# Designing a minibinder against the cyclin-dependent kinases regulatory subunit

The target is the cyclin-dependent kinases regulatory subunit of bilaterian animals, a small partner of the kinases that drive the cell cycle.

Target sequence: MPADQIQYSEKYYDEKFEYRHVILPADLAKHVPKAHLMTETEWRNLGVQQSPGWVHYMMHAPEPHVILFRRRRVDEKPQPQVATQTQTGAGPATANVCG

Starting design, a minibinder of 69 residues: SMLKELIEELSRKLKENSRLMNEVLSELKRKGYSEKEIEEVREEFIKINVKLHVMYFKAKKELAKEENQ

Co-folded model of the target and the binder:
């Protein structure tokens, strides 16, 4: 089955997320939606097998057969910068009139 | 033997890139760069990881062919 040809990367990390990508064989890659990020059901139907919680978070247009996943790190708490960023990011767009 | 050495080097590069990603992004955050700027840098690290990973699996496939000969 083409699913046996799926290659799974090692995990990699930043402070908030863990990441993984998978490389699909051509037979499966042609079924990847080009206009939306896949739900868990959709990528499981392609044959990707991994623990729950992984989110297809970004389209990788140069290599569409590569599916990019991330999930929040289980052992991380939100950083103070997340709270500050929310205030700053929301403040300019929400608190001020664009214009 | 050459393929084996290449695979080991690519594995080291993958680990180095992943560690460097975490270190650089943490430093940008500490220095107060915007989330947009940090996201742009993150995307560049991810592109490198993808490229290295593709090369790594290609080399693994070639090695499996040689060892099955």
């Amino acid at each position: 089955m083409p699913a046996d040809q799926i290659q799974y990367s090692e995990k990699y990390y930043d402070e908030k997320f863990e990441y993984r990508h998978v490389i699909l064989p051509a037979d499966l890659a042609k079924h990847v939606p080009k206009a939306h990020l896949m739900t868990e059901t959709e990528w499981r139907n392609l044959g990707v097998q991994q623990s729950p919680g992984w989110v297809h978070y970004m389209m990788h247009a140069p290599e569409p057969h590569v599916i990019l996943f991330r999930r929040r790190r289980v052992d991380e708490k939100p950083q103070p910068q997340v709270a500050t960023q929310t205030q700053t990011g929301a403040g300019p767009a929400t608190a001020n009139v664009c214009g | 033997s050459m393929l084996k050495e290449l695979i080991e080097e690519l594995s080291r590069k993958l680990k180095e890139n992943s560690r460097l990603m975490n270190e650089v992004l943490s430093e940008l955050k500490r220095k107060g760069y915007s989330e947009k700027e940090i996201e742009e840098v993150r995307e560049e690290f991810i592109k490198i990881n993808v490229k290295l990973h593709v090369m790594y699996f290609k080399a693994k496939k070639e090695l499996a062919k040689e060892e099955n000969q």

The target's site combines strand residues Tyr19, His21, Ile23, Val66 and Leu68 with loop residues that include Gln7 to Ser9, Tyr12 to Glu15, Met58, His60 and Glu63. The binder meets it with two helices. Every structure and outcome here is computed, and none is measured in an experiment.

Each mutant is built from and compared with the working design, the best one so far.

## I46T

What happens when Ile46, in the binder's second helix, becomes threonine? The substitution is predicted to weaken binding. Isoleucine rests against the target's Tyr19 and Leu68, and a smaller, more polar side chain probably covers them less well. The mutant has no reliable modelled pose, so its contacts are unknown. Ile46 stays.

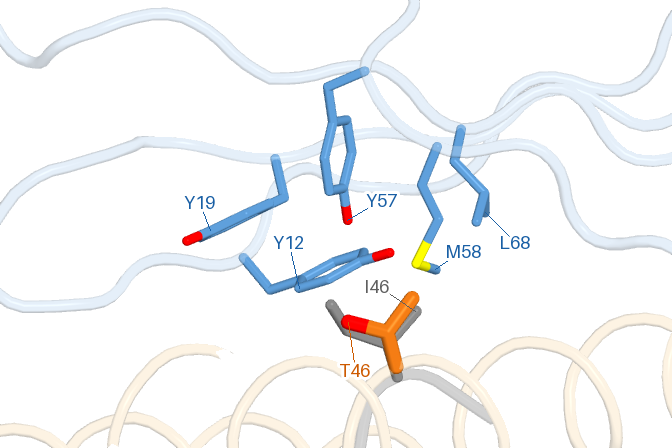
I46T near target Tyr19 and Leu68, with the old side chain gray, the new one orange and target residues blue. Here and below, any dashes link polar atoms that lie close in one sampled model; the text counts only contacts that most of the models share.

## S11K

Does lysine in place of Ser11, in the first helix, make a difference? Predicted binding is essentially unchanged. Neither side chain holds a lasting contact with the target, which may explain the indifference, although binder Asn49 now reaches target His21. The substitution is not kept.

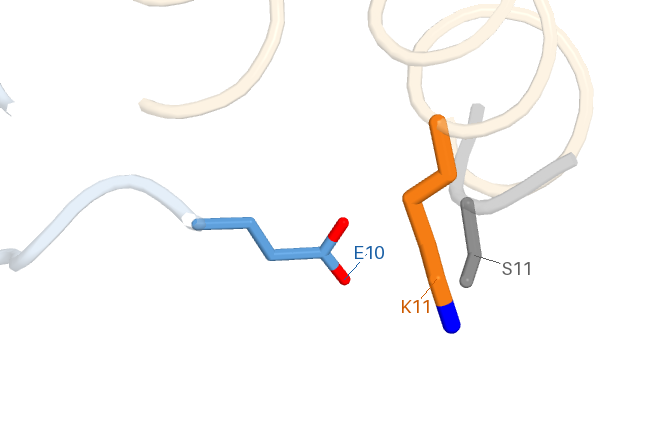
S11K with target Glu10.

## K29L

How does leucine fare at position 29 of the first helix? It is predicted to impair binding. Binder Lys29 forms a salt bridge with target Glu15, which an uncharged leucine cannot do. That is a plausible cause, but the mutant's placement is too uncertain to confirm it. Lys29 remains.

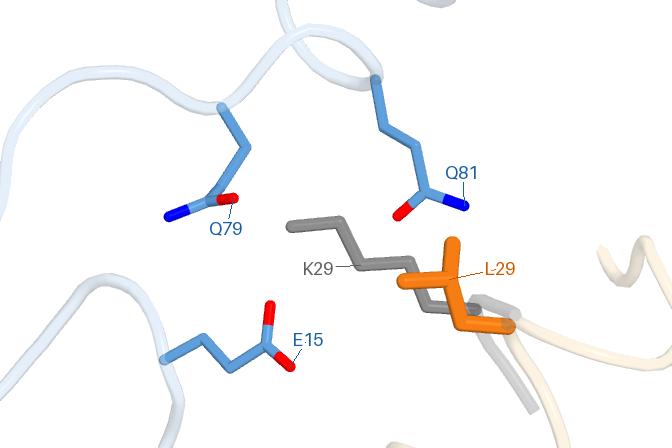
K29L overlaid on the earlier design's pose, near target Glu15.

## E35Q+I46T+H53F

What do these substitutions in the second helix do together? The mutant is predicted to bind far more tightly and becomes the working design.

Binder His53 lies against target Ser9, His21 and Ile23 and hydrogen-bonds to His21. Phenylalanine gives up that bond but keeps the packing and extends it to Tyr8. Thr46 only grazes the target, and Gln35, like the glutamate before it, just brushes target Lys16.

Elsewhere, binder Asn49 gains a hydrogen bond to His21, and binder Asn22 gains one to the backbone of Tyr13. Binder Met21 leaves Tyr19, and binder Ser26 loses its bond to Glu15. With so much shifting, no single substitution can take the credit.

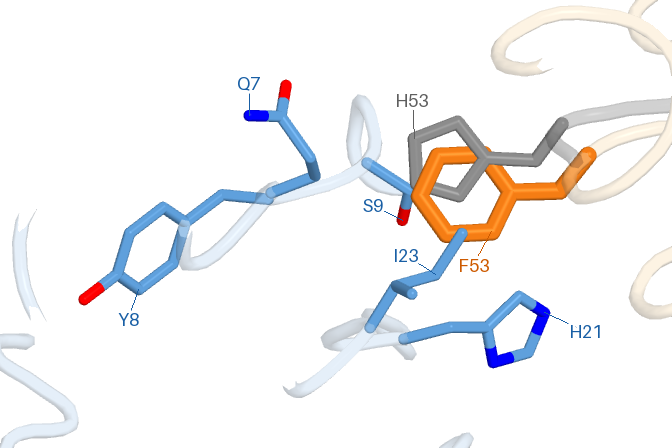
H53F among target Tyr8, Ser9, His21 and Ile23.

## K51G

What follows if Lys51, in the second helix, becomes glycine? The modelled interface deteriorates sharply. The lysine's salt bridge to target Glu63 disappears, and glycine, being very flexible, may also loosen the helix. Binder Glu39 now pairs with target Arg70 and binder Arg42 hydrogen-bonds to Tyr19, evidently without compensating. Lys51 is retained.

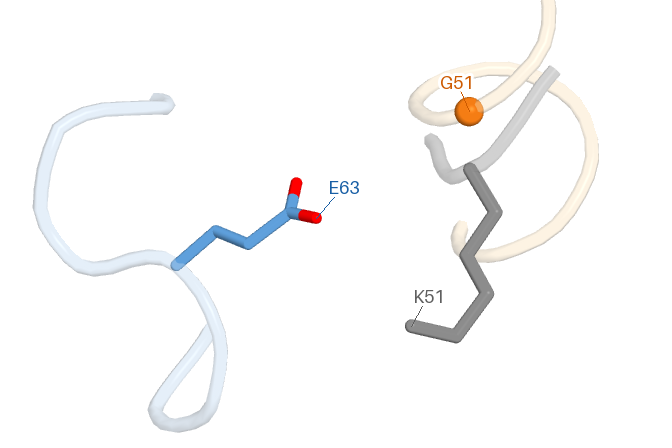
K51G with target Glu63.

## N22Y+F57D

What comes of tyrosine at 22 in the first helix with aspartate at 57 in the second? The pair is predicted to weaken binding greatly. Binder Tyr22 lies along target Tyr13, Asp14 and Glu15 but lacks the asparagine's backbone hydrogen bond. Asp57 still touches target Gln7 and Ile23, yet puts a charge beside a hydrophobic side chain. Binder Asn49 also loses its bond to His21. Either substitution could be responsible, and neither is kept.

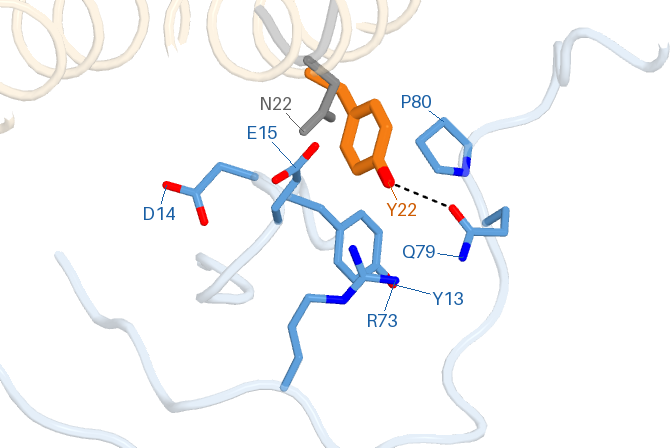
N22Y near target Tyr13, Asp14 and Glu15, with the old binder overlaid on the new pose.

## K29G

How does the binder respond to glycine at position 29? This mutant is predicted to bind much more weakly. The salt bridge to target Glu15 goes, as does binder Asn22's bond to Tyr13, though binder Ser26 regains its bond to Glu15. Leucine and glycine both remove the positive charge, which suggests that the charge matters. The working design stands.

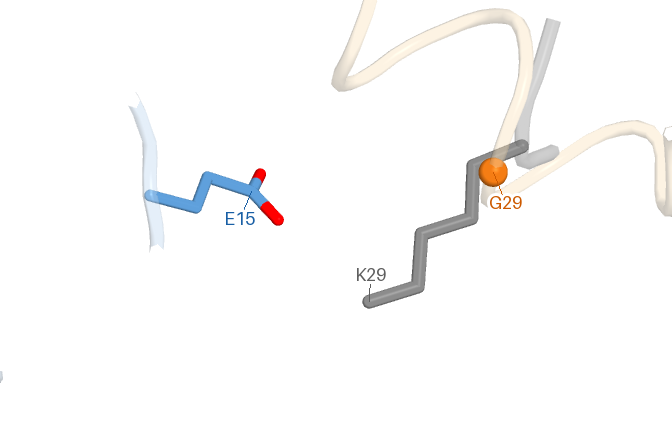
K29G with target Glu15.

## K13I+S18Y

What is the effect of isoleucine at 13 and tyrosine at 18, both in the first helix? Together they are predicted to impair binding severely. Binder Lys13 has no persistent target contact and Ser18 only skims target Tyr12. A bulky tyrosine might crowd that spot, but the mutant yields no trustworthy pose and the contacts leave the result unexplained. Both substitutions are dropped.

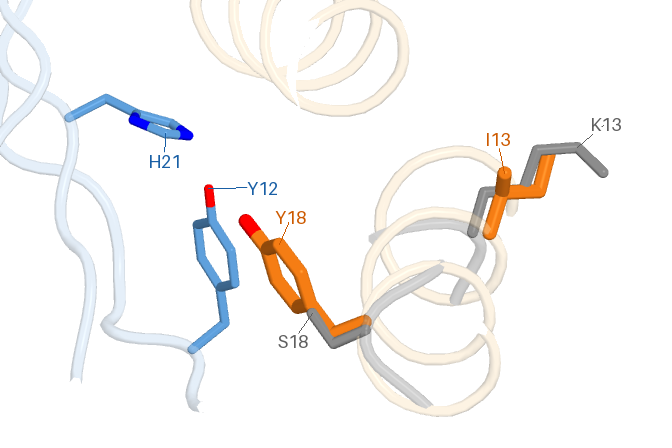
S18Y and K13I overlaid on the earlier design's pose, with target Tyr12 and His21.

## T46I

What if position 46 returns to isoleucine? The modelled interface improves, and the working design takes up the substitution. Binder Thr46 sits loosely among target Tyr12, His21, Tyr57, Met58 and Leu68, whereas isoleucine settles against Tyr19 and Met58. Both comparisons at this position now favor the more hydrophobic residue. The earlier triple mutant therefore seems to have advanced despite its threonine.

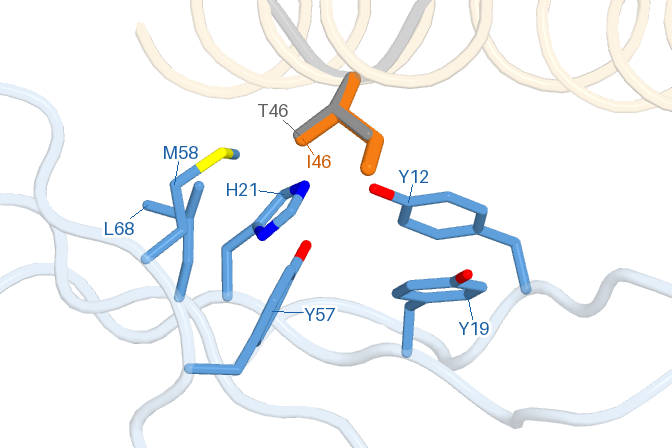
T46I among target Tyr12, Tyr19, His21, Tyr57, Met58 and Leu68.

## K47L+F53T

Where do leucine at 47 and threonine at 53 take the second helix? They are predicted to strengthen binding greatly, and both enter the working design.

Binder Lys47 hardly reaches target His60, while leucine presses against it. Thr53 keeps only Ile23 from the phenylalanine's contacts, but binder Phe57, one helical turn away, now covers target Tyr8 and Ser9. A smaller residue at 53 may make room for that ring. The shares of the two substitutions cannot be separated.

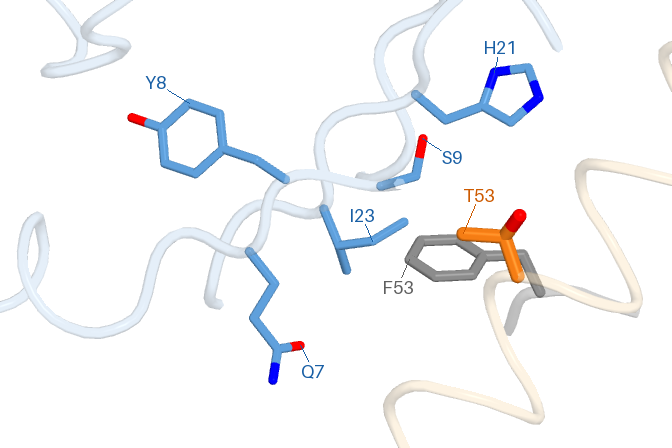
F53T with target Gln7, Tyr8, Ser9, His21 and Ile23.

## F57A

What does alanine do in place of binder Phe57? Predicted binding becomes far weaker. The ring spans target Gln7, Tyr8, Ser9 and Ile23, whereas alanine's methyl group scarcely reaches Gln7 and Ile23. Because this substitution comes alone, it is good evidence that the patch needs broad nonpolar cover. Phe57 is kept.

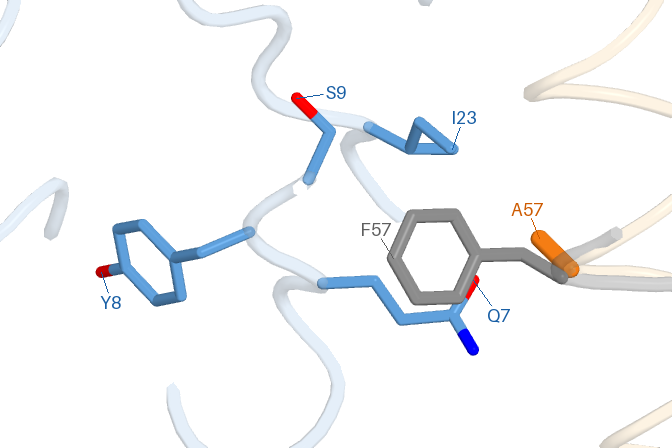
F57A facing target Gln7, Tyr8, Ser9 and Ile23.

## N22G

What results from glycine at binder position 22? The mutant is predicted to bind more weakly. Asparagine hydrogen-bonds to the backbone of target Tyr13 and rests on Asp14, and glycine does neither. Binder Met21 picks up contacts with Asp14 and Tyr19, apparently an inadequate replacement. Asn22 stays.

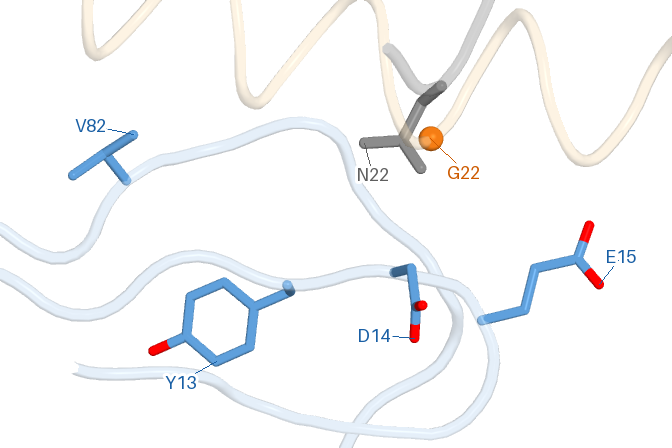
N22G beside target Tyr13, Asp14 and Glu15.

## N22H

And how does histidine behave at the same position? It is predicted to impair binding heavily. Although histidine can form hydrogen bonds, here it merely brushes target Tyr13. Binder Val50 also loses target Val66, while binder Arg42 gains a salt bridge to Glu15. Polarity alone seems insufficient, so asparagine's reach and shape probably matter. The mutant is set aside.

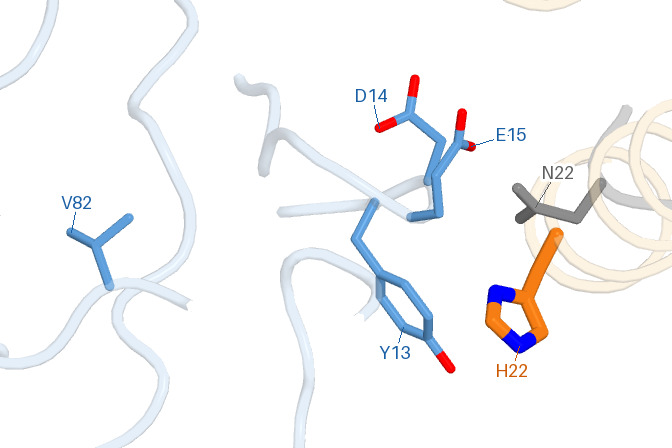
N22H beside target Tyr13, Asp14 and Glu15.

## N22L+L47T

What happens with leucine at 22 and threonine at 47? The modelled interface deteriorates a great deal. Binder Leu22 leans on the acidic target residues Asp14 and Glu15, and its side chain cannot hydrogen-bond to Tyr13. Binder Thr47 has only a glancing contact with target His60. Both may contribute, and the working design keeps Asn22 and Leu47.

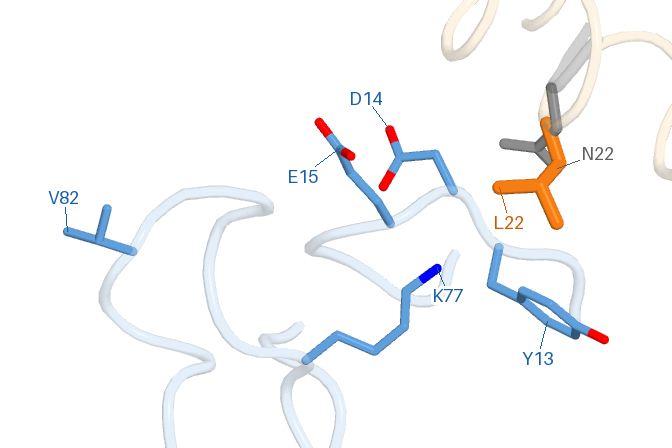
N22L near target Tyr13, Asp14 and Glu15.

## L47K+N49H+T53Q

How does the second helix take lysine, histidine and glutamine at these positions? The combination is predicted to bind far more weakly. It replaces the binder residues that meet target His60 (Leu47), Tyr12 and His21 (Asn49), and Ile23 (Thr53). Each newcomer is longer or bulkier and could disturb the fit, but without a dependable pose the cause stays open. None is carried forward.

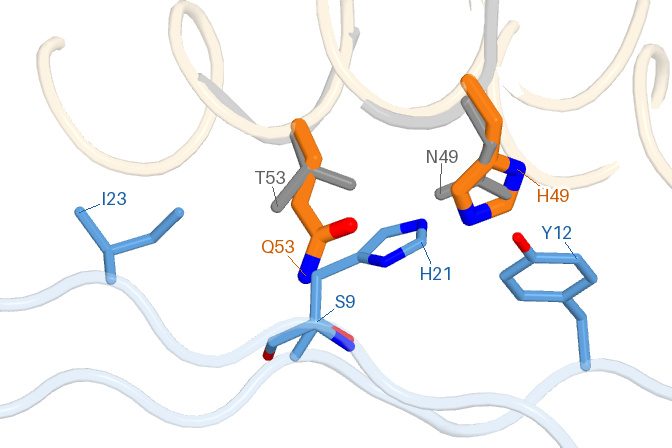
T53Q and N49H overlaid on the earlier design's pose, with target Ser9, Tyr12, His21 and Ile23.

## N49L

What does leucine alone do at binder position 49? It is predicted to weaken binding substantially. Leucine is close to asparagine in size and still touches target Tyr12, but its side chain cannot hydrogen-bond to His21. Binder Ile46 gains Tyr12 and Leu68, while binder Asn22 loses its bond to Tyr13, Val50 loses Leu68 and Phe57 loses Ile23. The bond to His21 may thus help position the whole binder. Asn49 remains.

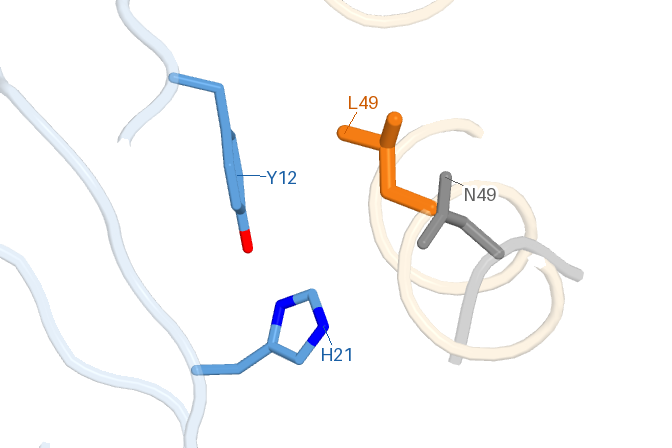
N49L with target Tyr12 and His21.

## What the target wants from a binder

The best design is the one reached with K47L+F53T, which differs from the start by E35Q+K47L+H53T. It is predicted to bind far more tightly than the starting design, and its interface is modelled with confidence.

Final sequence: SMLKELIEELSRKLKENSRLMNEVLSELKRKGYSQKEIEEVREEFILINVKLTVMYFKAKKELAKEENQ

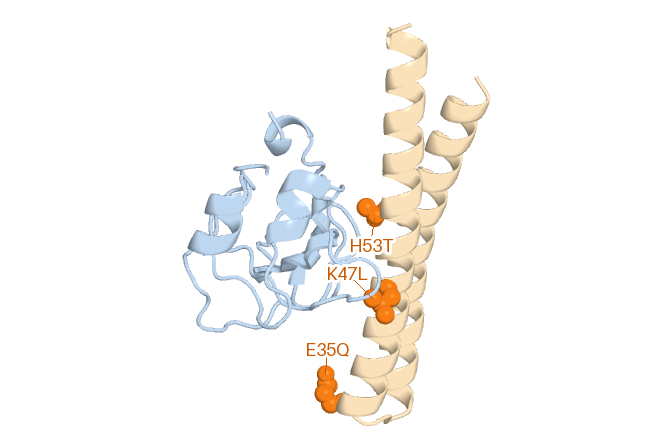
The whole final complex, with the target pale blue, the binder pale orange and side chains that differ from the start as orange spheres.

The predictions favor a largely nonpolar face on the binder's second helix: isoleucine at 46 against target Tyr19 and Met58, and a large ring at 57 across Gln7 to Ser9 and Ile23. Leucine at 47 on His60 and a compact threonine at 53 on Ile23 are favored as a pair. Binder Val50 covers His21, Val66 and Leu68, though it is never varied.

Around that face, the predictions favor specific polar partners: asparagine at 22 for the backbone of target Tyr13, asparagine at 49 for His21, and lysine at 29 for Glu15. Lysine is also preferred to glycine at 51, although its bridge to Glu63 is not among the final design's main contacts. Binder Met21 on Tyr12, Arg42 on Asp14 and Glu43 on Met58 round out the interface but are untested.

The predictions argue against shrinking the side chains at 46 and 57, placing glycine at contact positions in the helices, and trading the hydrogen-bonding asparagines or Lys29 for hydrophobic residues.